The target is the plasmid stabilization protein from Hyphomicrobiales, possibly one domain of it: MRVELAAKAESDLRDIALFIAADNPARAMSFYEELETACLELARFPERFQVIHSSDGAEIRRRVYGKYVILYRFFKIRIVVLRVVRGSINLDALFDGSDSEI
The starting binder is a nanobody, numbered here sequentially along its chain: QVQLVESGGGLVQAGGSLRLSCAASGNISIFYSVGWYRQTPGSQRELVATIPVIGFRAAGNTNYVDSVKGRFTISGDNAKNTVYLQMSSLKPEDTAVYYCNLKRLFKLLGGPYEYWGQGTQVTVSS

The site lies mainly on target helices, with Glu10, Leu13, Arg14, Ala17, Leu18 and Ala21 in one stretch and residues from Pro25 to Leu40 in another; strand residues Val3 and Leu5 add a further greasy patch. Most of this surface is hydrophobic, but Arg14 brings positive charge and Glu10, Glu33 and Glu36 bring negative charge. The nanobody covers it with all three of its loops (CDRs). Every structure here is modelled, and every verdict on binding comes from a predicted interface score; nothing is measured.

Trial 1 makes the edit p.Leu105Ile in CDR3. In the starting design, Leu105 rests against target Met29. The edit is predicted to be neutral, and the running best stays unchanged. Ile105 keeps the Met29 contact, while binder Arg57 loses its packing on target Pro25. Leucine and isoleucine are similar in size and greasiness, which probably explains the small effect.

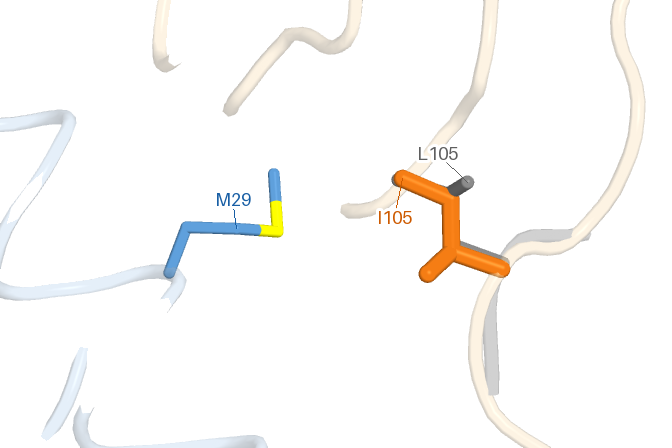
Close-up of p.Leu105Ile beside target Met29, with the old side chain in gray, the new one in orange and the target in blue. In every panel, a dashed line is a polar contact in that particular model; the description keeps to bonds found in a majority of the models.

Trial 2 combines p.Ile30Arg/p.Phe31Tyr/p.Arg57Pro/p.Leu108Gly. In the running best, Ile30 packs on target Arg14 and Leu18, and Phe31 on Ala17, Met29 and Tyr32. The side chain of Arg57 hydrogen-bonds to the backbone of Ala21 and touches Pro25. Leu108 fills a pocket of Val3, Leu5, Glu36 and Leu40, and its backbone hydrogen-bonds to Glu36. Predicted binding is greatly reduced, and the set is dropped. The model no longer places the binder reliably, so new contacts cannot be read. Glycine's lack of a side chain at 108 may contribute, but the four edits cannot be separated.

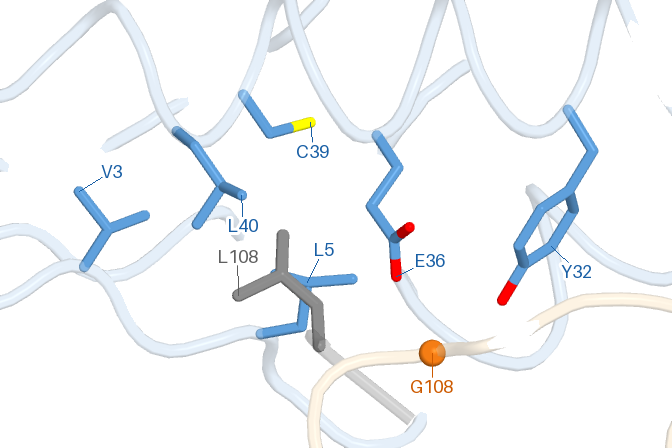
Close-up of p.Leu108Gly, with target residues Val3, Leu5, Tyr32, Glu36, Cys39 and Leu40.

Trial 3 brings p.Leu105Ile back, now as p.Leu105Ile/p.Gly110Ser. Leu105 packs on target Met29, and Gly110, also in CDR3, makes only slight contact with Glu10. By the score the pair is superior to the running best, and both edits are carried forward. Ile105 still packs on Met29, while Ser110 forms hydrogen bonds to Glu10 through both its backbone and its side chain. Since p.Leu105Ile is neutral alone, the serine is the likelier source of the gain, perhaps because its polar group suits an acidic neighbor.

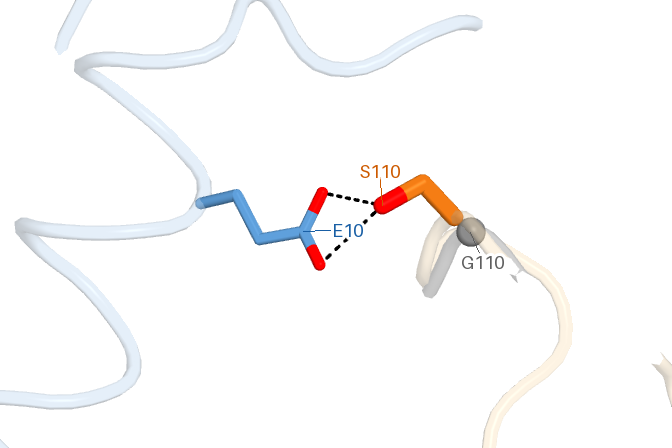
Close-up of p.Gly110Ser beside target Glu10.

Trial 4 tests p.Phe106Leu. Phe106 is a central CDR3 residue, packed against target Met29, Tyr32, Glu33 and Glu36. The edit is computed to be strongly unfavorable, so Phe106 stays. Leu106 touches only Tyr32 and Glu36. A smaller, non-aromatic side chain probably covers less of the surface here.

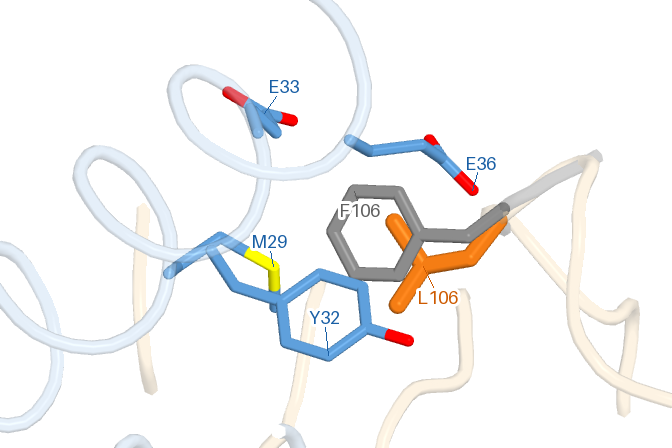
Close-up of p.Phe106Leu, with target residues Met29, Tyr32, Glu33 and Glu36.

Trial 5 makes p.Ile54Leu in CDR2. Ile54 sits against target Ala21, Ala28 and Met29. Predicted binding is reduced, and the running best keeps Ile54. Leu54 turns to Leu18 instead and gives up all three earlier partners. Nearby, binder Ile30 trades Leu18 for Tyr32, and binder Pro52 gains Met29. The two side chains are equally greasy, so their difference in shape is the likelier cause.

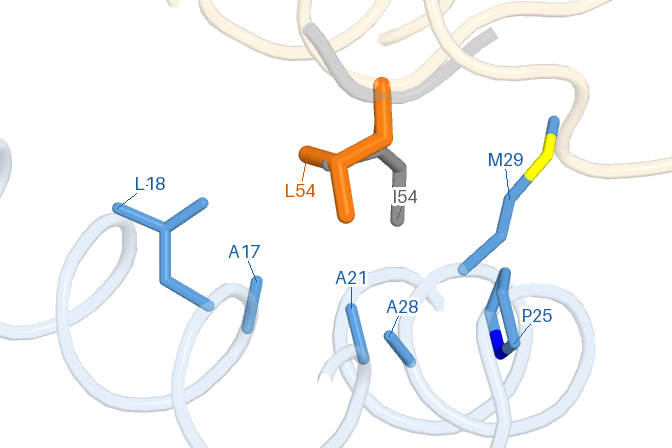
Close-up of p.Ile54Leu, with target residues Ala17, Leu18, Ala21, Pro25, Ala28 and Met29.

Trial 6 joins those two edits as p.Ile54Leu/p.Phe106Leu. The residues replaced are again Ile54, on target Ala21, Ala28 and Met29, and Phe106, on Met29, Tyr32, Glu33 and Glu36. The double edit is predicted to be highly deleterious and is not kept. Leu54 again moves to Leu18, and Leu106 holds Tyr32, Glu33 and Glu36 but not Met29. Binder Phe31 gains Ala28 and Pro52 gains Met29, while Ile30 loses Leu18. These gains evidently do not make up for the two replaced side chains.

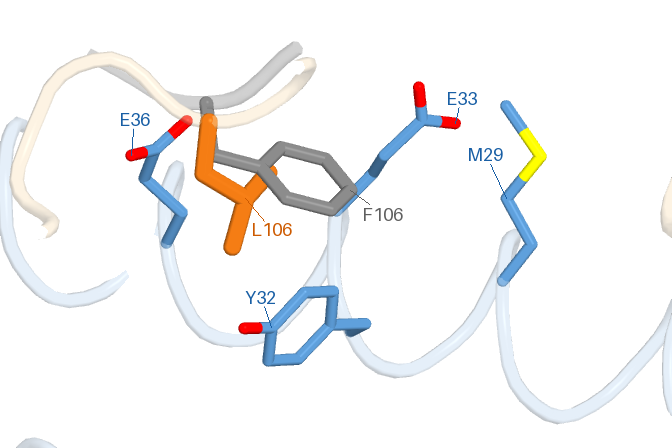
Close-up of p.Phe106Leu as part of the double edit, with target residues Met29, Tyr32, Glu33 and Glu36.

Trial 7 is p.Arg57Leu, in CDR2. The Arg57 side chain hydrogen-bonds to the backbone of target Ala21 and packs on Pro25. Against the running best the edit is computed to be neutral, and arginine is retained. Leu57 loses the hydrogen bond but still packs on Pro25. That greasy contact may offset the lost polar one.

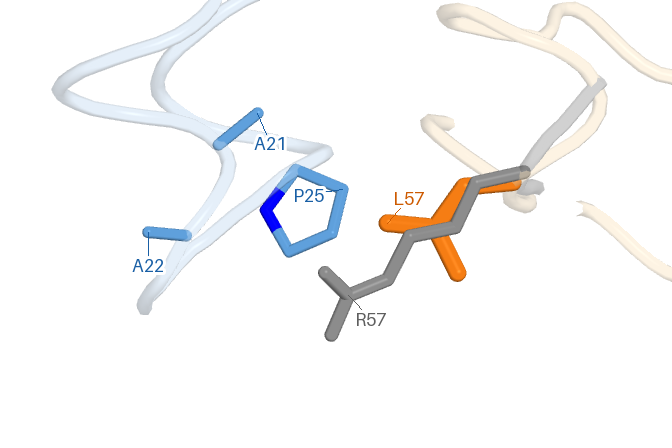
Close-up of p.Arg57Leu, with target residues Ala21, Ala22 and Pro25.

Trial 8 applies p.Ile28Phe/p.Phe31Asp/p.Ile54Leu/p.Phe106Leu. Ile28, in CDR1, has no steady target contact. Phe31 packs on target Ala17, Met29 and Tyr32; Ile54 and Phe106 have the contacts described above. The set is predicted to be beneficial, and all four edits enter the running best. The binder shifts on the target. Asp31 now forms a salt bridge with Arg14 and a hydrogen bond to Tyr32, Leu54 packs on Leu18 and Tyr32, and Leu106 on Tyr32, Glu33 and Glu36. Phe28 still has no steady contact. Elsewhere in the binder, Pro52 reaches Met29, Arg57 exchanges its Ala21 hydrogen bond for packing on Leu18, and Ile105 adds Tyr32. Ile30 loses Leu18, and Ala59 loses Pro25. The two leucines together score far worse in the earlier background, so the gain depends on Phe28, Asp31 or both; opposite charges at Asp31 and Arg14 offer a plausible reason.

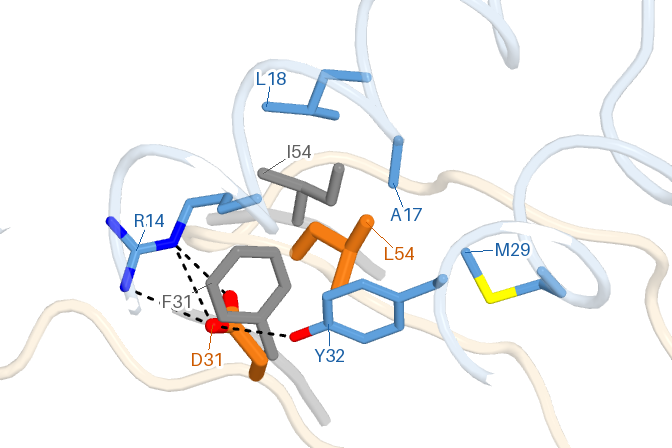
Close-up of p.Ile54Leu and p.Phe31Asp, with the old binder laid onto the new pose and target residues Arg14, Ala17, Leu18, Met29 and Tyr32.

Trial 9 makes p.Leu109Arg in CDR3, where Leu109 packs on target Glu10. By the score the edit is inferior, and Leu109 stays. Arg109 only grazes Glu10 and Glu36, with no salt bridge despite the opposite charges. Binder Asp31 also loses its packing on Arg14, and Arg57 its packing on Leu18. The long charged side chain seems not to settle in leucine's place.

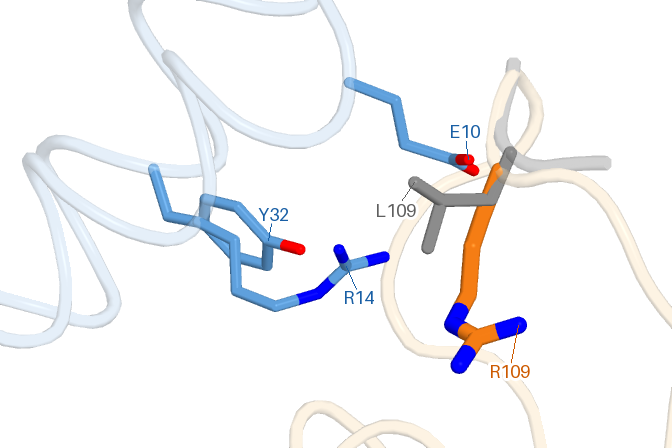
Close-up of p.Leu109Arg, with target residues Glu10, Arg14 and Tyr32.

Trial 10 revisits the carried-forward serine with p.Ser110Thr. Ser110 hydrogen-bonds to target Glu10 through its backbone and its side chain. Predicted binding is unchanged, and serine remains. Thr110 makes only light contact with Glu10, and neither hydrogen bond is seen. The Glu10 bonds may therefore matter less than Trial 3 suggests, and the contacts do not settle what does.

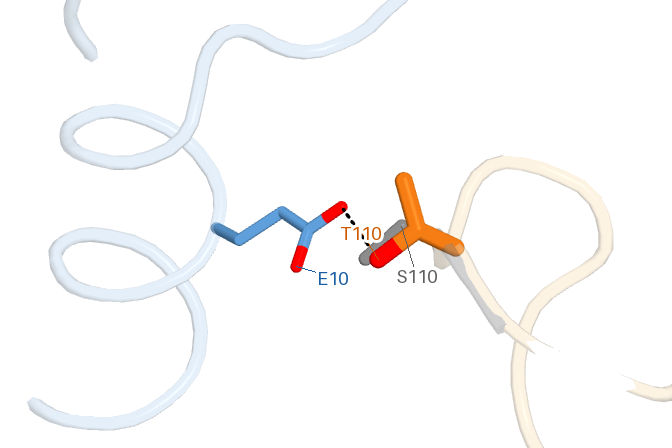
Close-up of p.Ser110Thr beside target Glu10.

Trial 11 pairs p.Asp31Tyr/p.Leu54Ala. Asp31 holds target Arg14 by a salt bridge and packing and hydrogen-bonds to Tyr32; Leu54 packs on Leu18 and Tyr32. Predicted binding falls sharply, and neither edit is kept. The modelled complex is too uncertain to show where the new residues go. Tyrosine lacks aspartate's negative charge and alanine is much smaller than leucine, so either edit could contribute.

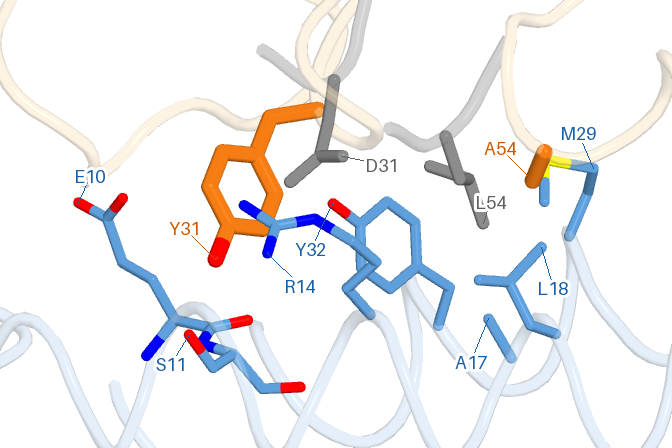
Close-up of p.Asp31Tyr and p.Leu54Ala, with the variant laid onto the earlier design's pose and target residues Glu10, Ser11, Arg14, Ala17, Leu18, Met29 and Tyr32.

Trial 12 makes p.Ala59Ile in CDR2. Ala59 has only light contact with target Leu18, Ala21, Pro25, Ala28 and Met29. The edit is computed to be favorable and joins the running best. Ile59 packs firmly on Ala21, Met29 and Tyr32, and a backbone-to-backbone hydrogen bond with Met29 appears. Binder Leu54 also gains packing on Arg14. With one edit made, the gain belongs to residue 59, probably because a larger greasy side chain covers more of this hydrophobic patch.

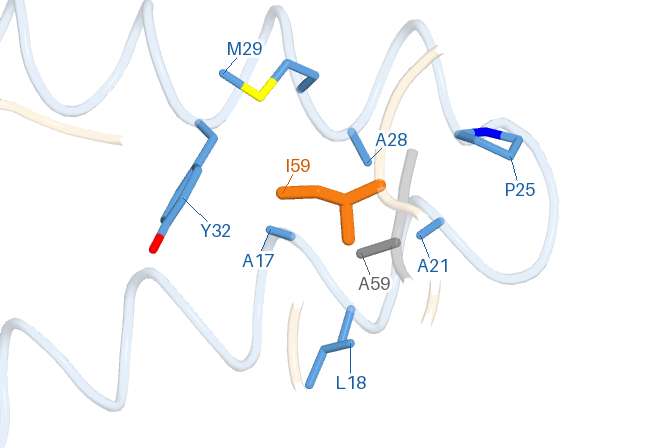
Close-up of p.Ala59Ile, with target residues Ala17, Leu18, Ala21, Pro25, Ala28, Met29 and Tyr32.

Trial 13 combines p.Ala58Trp/p.Ile59Met/p.Lys107Arg/p.Leu108Trp. Ala58 lightly touches target Ala21 and Pro25, and Ile59 has the contacts just described. The backbone of Lys107 hydrogen-bonds to Glu36, as does that of Leu108, whose side chain packs on Val3, Leu5, Glu36 and Leu40. The set is predicted to be strongly deleterious and is discarded. Trp58 finds no steady contact, and Met59 keeps only Met29. Arg107 adds a salt bridge with Glu36 and a hydrogen bond to Thr37, but Trp108 loses Val3 and its backbone bond to Glu36. Tryptophan may be too bulky for the pocket at 108, though the edits are not isolated.

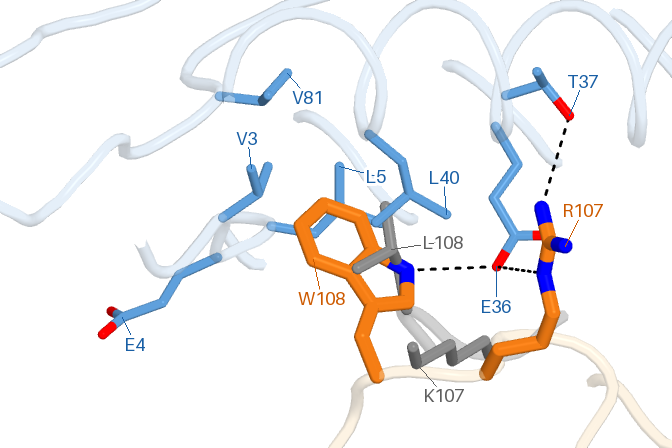
Close-up of p.Leu108Trp and p.Lys107Arg, with target residues Val3, Glu4, Leu5, Glu36, Thr37, Leu40 and Val81.

Trial 14 tests p.Ile105Leu/p.Leu106Met. Ile105 packs on target Met29 and Tyr32, and Leu106 on Tyr32, Glu33 and Glu36. The pair is inferior to the running best by the score, and the original residues stay. Both new side chains keep the same partners, so the contacts do not explain the loss.

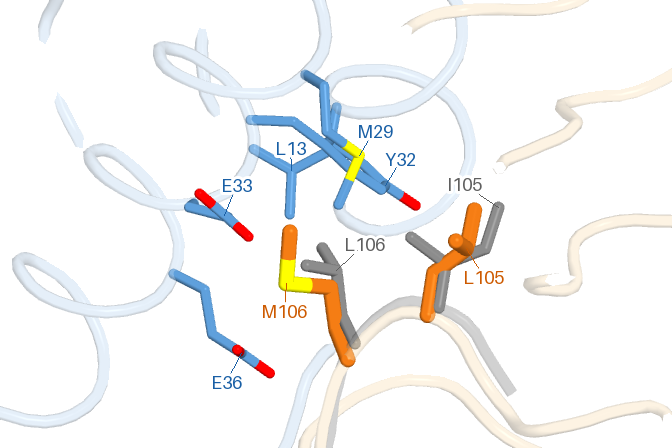
Close-up of p.Leu106Met and p.Ile105Leu, with target residues Leu13, Met29, Tyr32, Glu33 and Glu36.

Trial 15 makes p.Pro52Glu/p.Ile105Pro/p.Leu106Met/p.Leu108Glu. Pro52, in CDR2, packs on target Met29. Ile105 and Leu106 have the contacts given in Trial 14, and Leu108 fills its pocket while its backbone bonds to Glu36. Predicted binding is much reduced, and the running best is left as it was. No dependable arrangement of the complex emerges. Glu108 would put negative charge beside Glu36 and into a greasy pocket, a likely problem, but its share cannot be isolated.

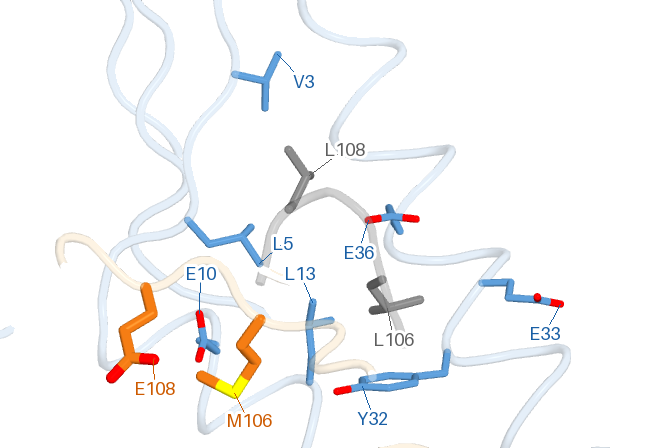
Close-up of p.Leu108Glu and p.Leu106Met, with the variant laid onto the earlier design's pose and target residues Val3, Leu5, Glu10, Leu13, Tyr32, Glu33 and Glu36.

Trial 16 makes p.Gly55Glu in CDR2, where Gly55 lightly touches target Arg14. The edit is predicted to be neutral, and glycine is kept. Glu55 forms a salt bridge with Arg14 and packs on Arg14 and Leu18, yet it also comes close to the like-charged Asp15. That repulsion may cancel the attraction.

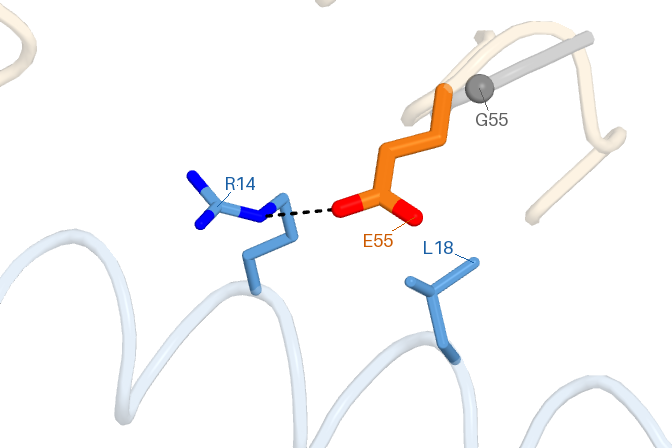
Close-up of p.Gly55Glu, with target residues Arg14 and Leu18.

Trial 17 combines p.Pro52Asn/p.Gly55Tyr/p.Ile105Glu/p.Leu106Trp. The residues replaced are Pro52 on target Met29, Gly55 lightly on Arg14, Ile105 on Met29 and Tyr32, and Leu106 on Tyr32, Glu33 and Glu36. The combination is computed to be highly unfavorable, and none of it is carried forward. The prediction gives no trustworthy placement for the changed residues. A charged glutamate replacing a greasy residue at 105 is one plausible cause among four.

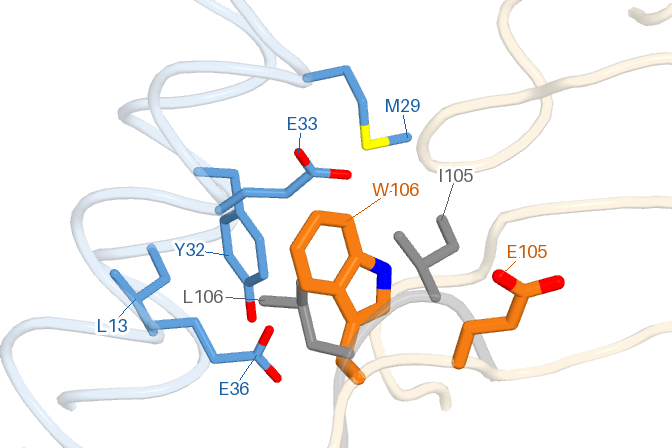
Close-up of p.Leu106Trp and p.Ile105Glu, with target residues Leu13, Met29, Tyr32, Glu33 and Glu36.

Trial 18 returns two positions to their starting residues with p.Asp31Phe/p.Ile59Ala. Asp31 packs on and salt-bridges target Arg14; Ile59 packs on Ala21, Met29 and Tyr32 and shares a backbone bond with Met29. By the score the double edit is far inferior, and Asp31 and Ile59 remain. The binder shifts again. Phe31 packs on Ala17, Ala28, Met29 and Tyr32, while Ala59 only brushes Pro25, Ala26 and Met29. Binder Leu54 loses Arg14 and Tyr32. Phe31's wider greasy contact evidently does not compensate for the lost salt bridge and the smaller residue 59.

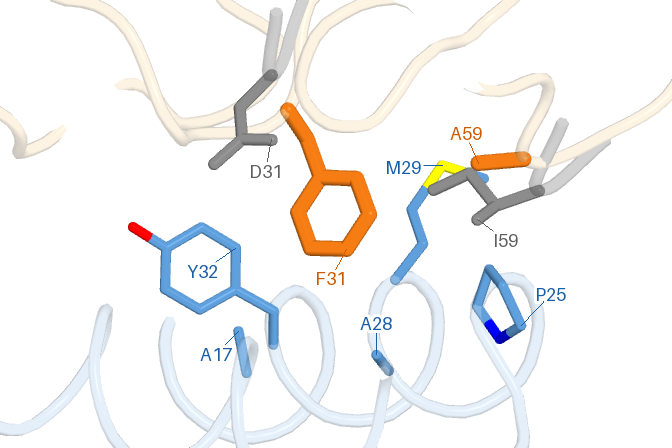
Close-up of p.Ile59Ala and p.Asp31Phe, with the old binder laid onto the new pose and target residues Ala17, Pro25, Ala28, Met29 and Tyr32.

Trial 19 makes p.Arg57Tyr/p.Leu106Trp/p.Leu108Phe/p.Leu109Phe. Arg57 packs on target Leu18, Leu106 on Tyr32, Glu33 and Glu36, and Leu109 on Glu10; Leu108 sits in its pocket with its backbone bonded to Glu36. The set is predicted to be severely deleterious, and the running best stands. Tyr57 keeps Leu18, and Phe108 keeps its pocket and backbone bond while adding Cys39. Trp106, however, loses Glu33 and Glu36 for Met29, and Phe109 has no steady contact. Binder Ile59 and Ile105 also lose partners. Crowding by the larger aromatic rings is a reasonable inference, with no single edit shown to be responsible.

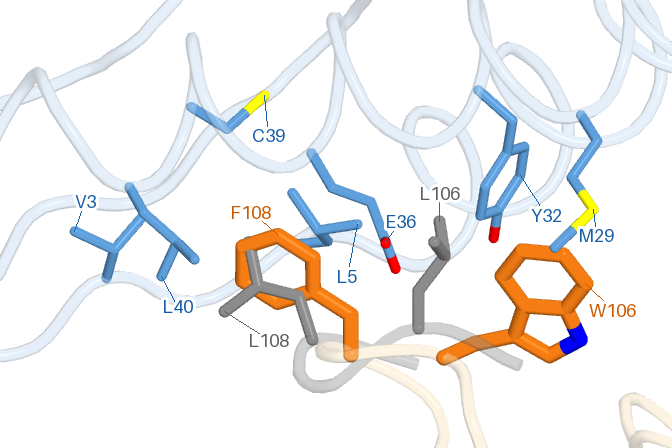
Close-up of p.Leu108Phe and p.Leu106Trp, with target residues Val3, Leu5, Met29, Tyr32, Glu36, Cys39 and Leu40.

The overall best is therefore the design from Trial 12, predicted to be far superior to the start. It carries p.Ile28Phe/p.Phe31Asp/p.Ile54Leu/p.Ala59Ile/p.Leu105Ile/p.Phe106Leu/p.Gly110Ser: QVQLVESGGGLVQAGGSLRLSCAASGNFSIDYSVGWYRQTPGSQRELVATIPVLGFRAIGNTNYVDSVKGRFTISGDNAKNTVYLQMSSLKPEDTAVYYCNLKRILKLLSGPYEYWGQGTQVTVSS

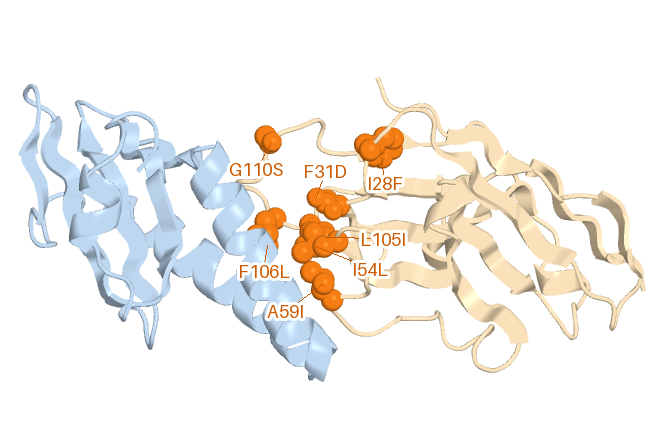
The whole final complex, with the target in pale blue, the binder in pale orange and the side chains that differ from the start as orange spheres.

For this target, the predictions favor a greasy CDR2 and CDR3 surface with a negative charge placed at Arg14. Position 59 gives the clearest lesson: isoleucine is better than alanine against Ala21, Met29 and Tyr32. At 31, aspartate suits Arg14 in the final arrangement, while tyrosine and phenylalanine appear only in losing pairs. More negative charge is not automatically useful, since Glu55 also reaches Arg14 without a predicted gain.

In CDR3, leucine at 108 is favored for the pocket of Val3, Leu5, Glu36 and Leu40; glycine, tryptophan, glutamate and phenylalanine there all occur in sets that score far worse, though none is tested alone. Leucine is also favored at 109, where arginine alone is unfavorable. Position 105 calls for a medium-sized greasy residue, and the backbones of 107 and 108 supply hydrogen bonds to Glu36. At 110, serine and threonine score alike, and serine is probably better than glycine.

Background matters at 54 and 106. Leucine at either position is unfavorable in the early design, yet both leucines belong to the improved set containing Phe28 and Asp31. Pro52 is best left against Met29, as its polar replacements occur only in failing combinations. Arg57 is more tolerant, since leucine alone is neutral there. What the predictions advise against is charge in the greasy pockets, oversized aromatics in CDR3, and changing several contact residues at once, which also hides the cause of a loss.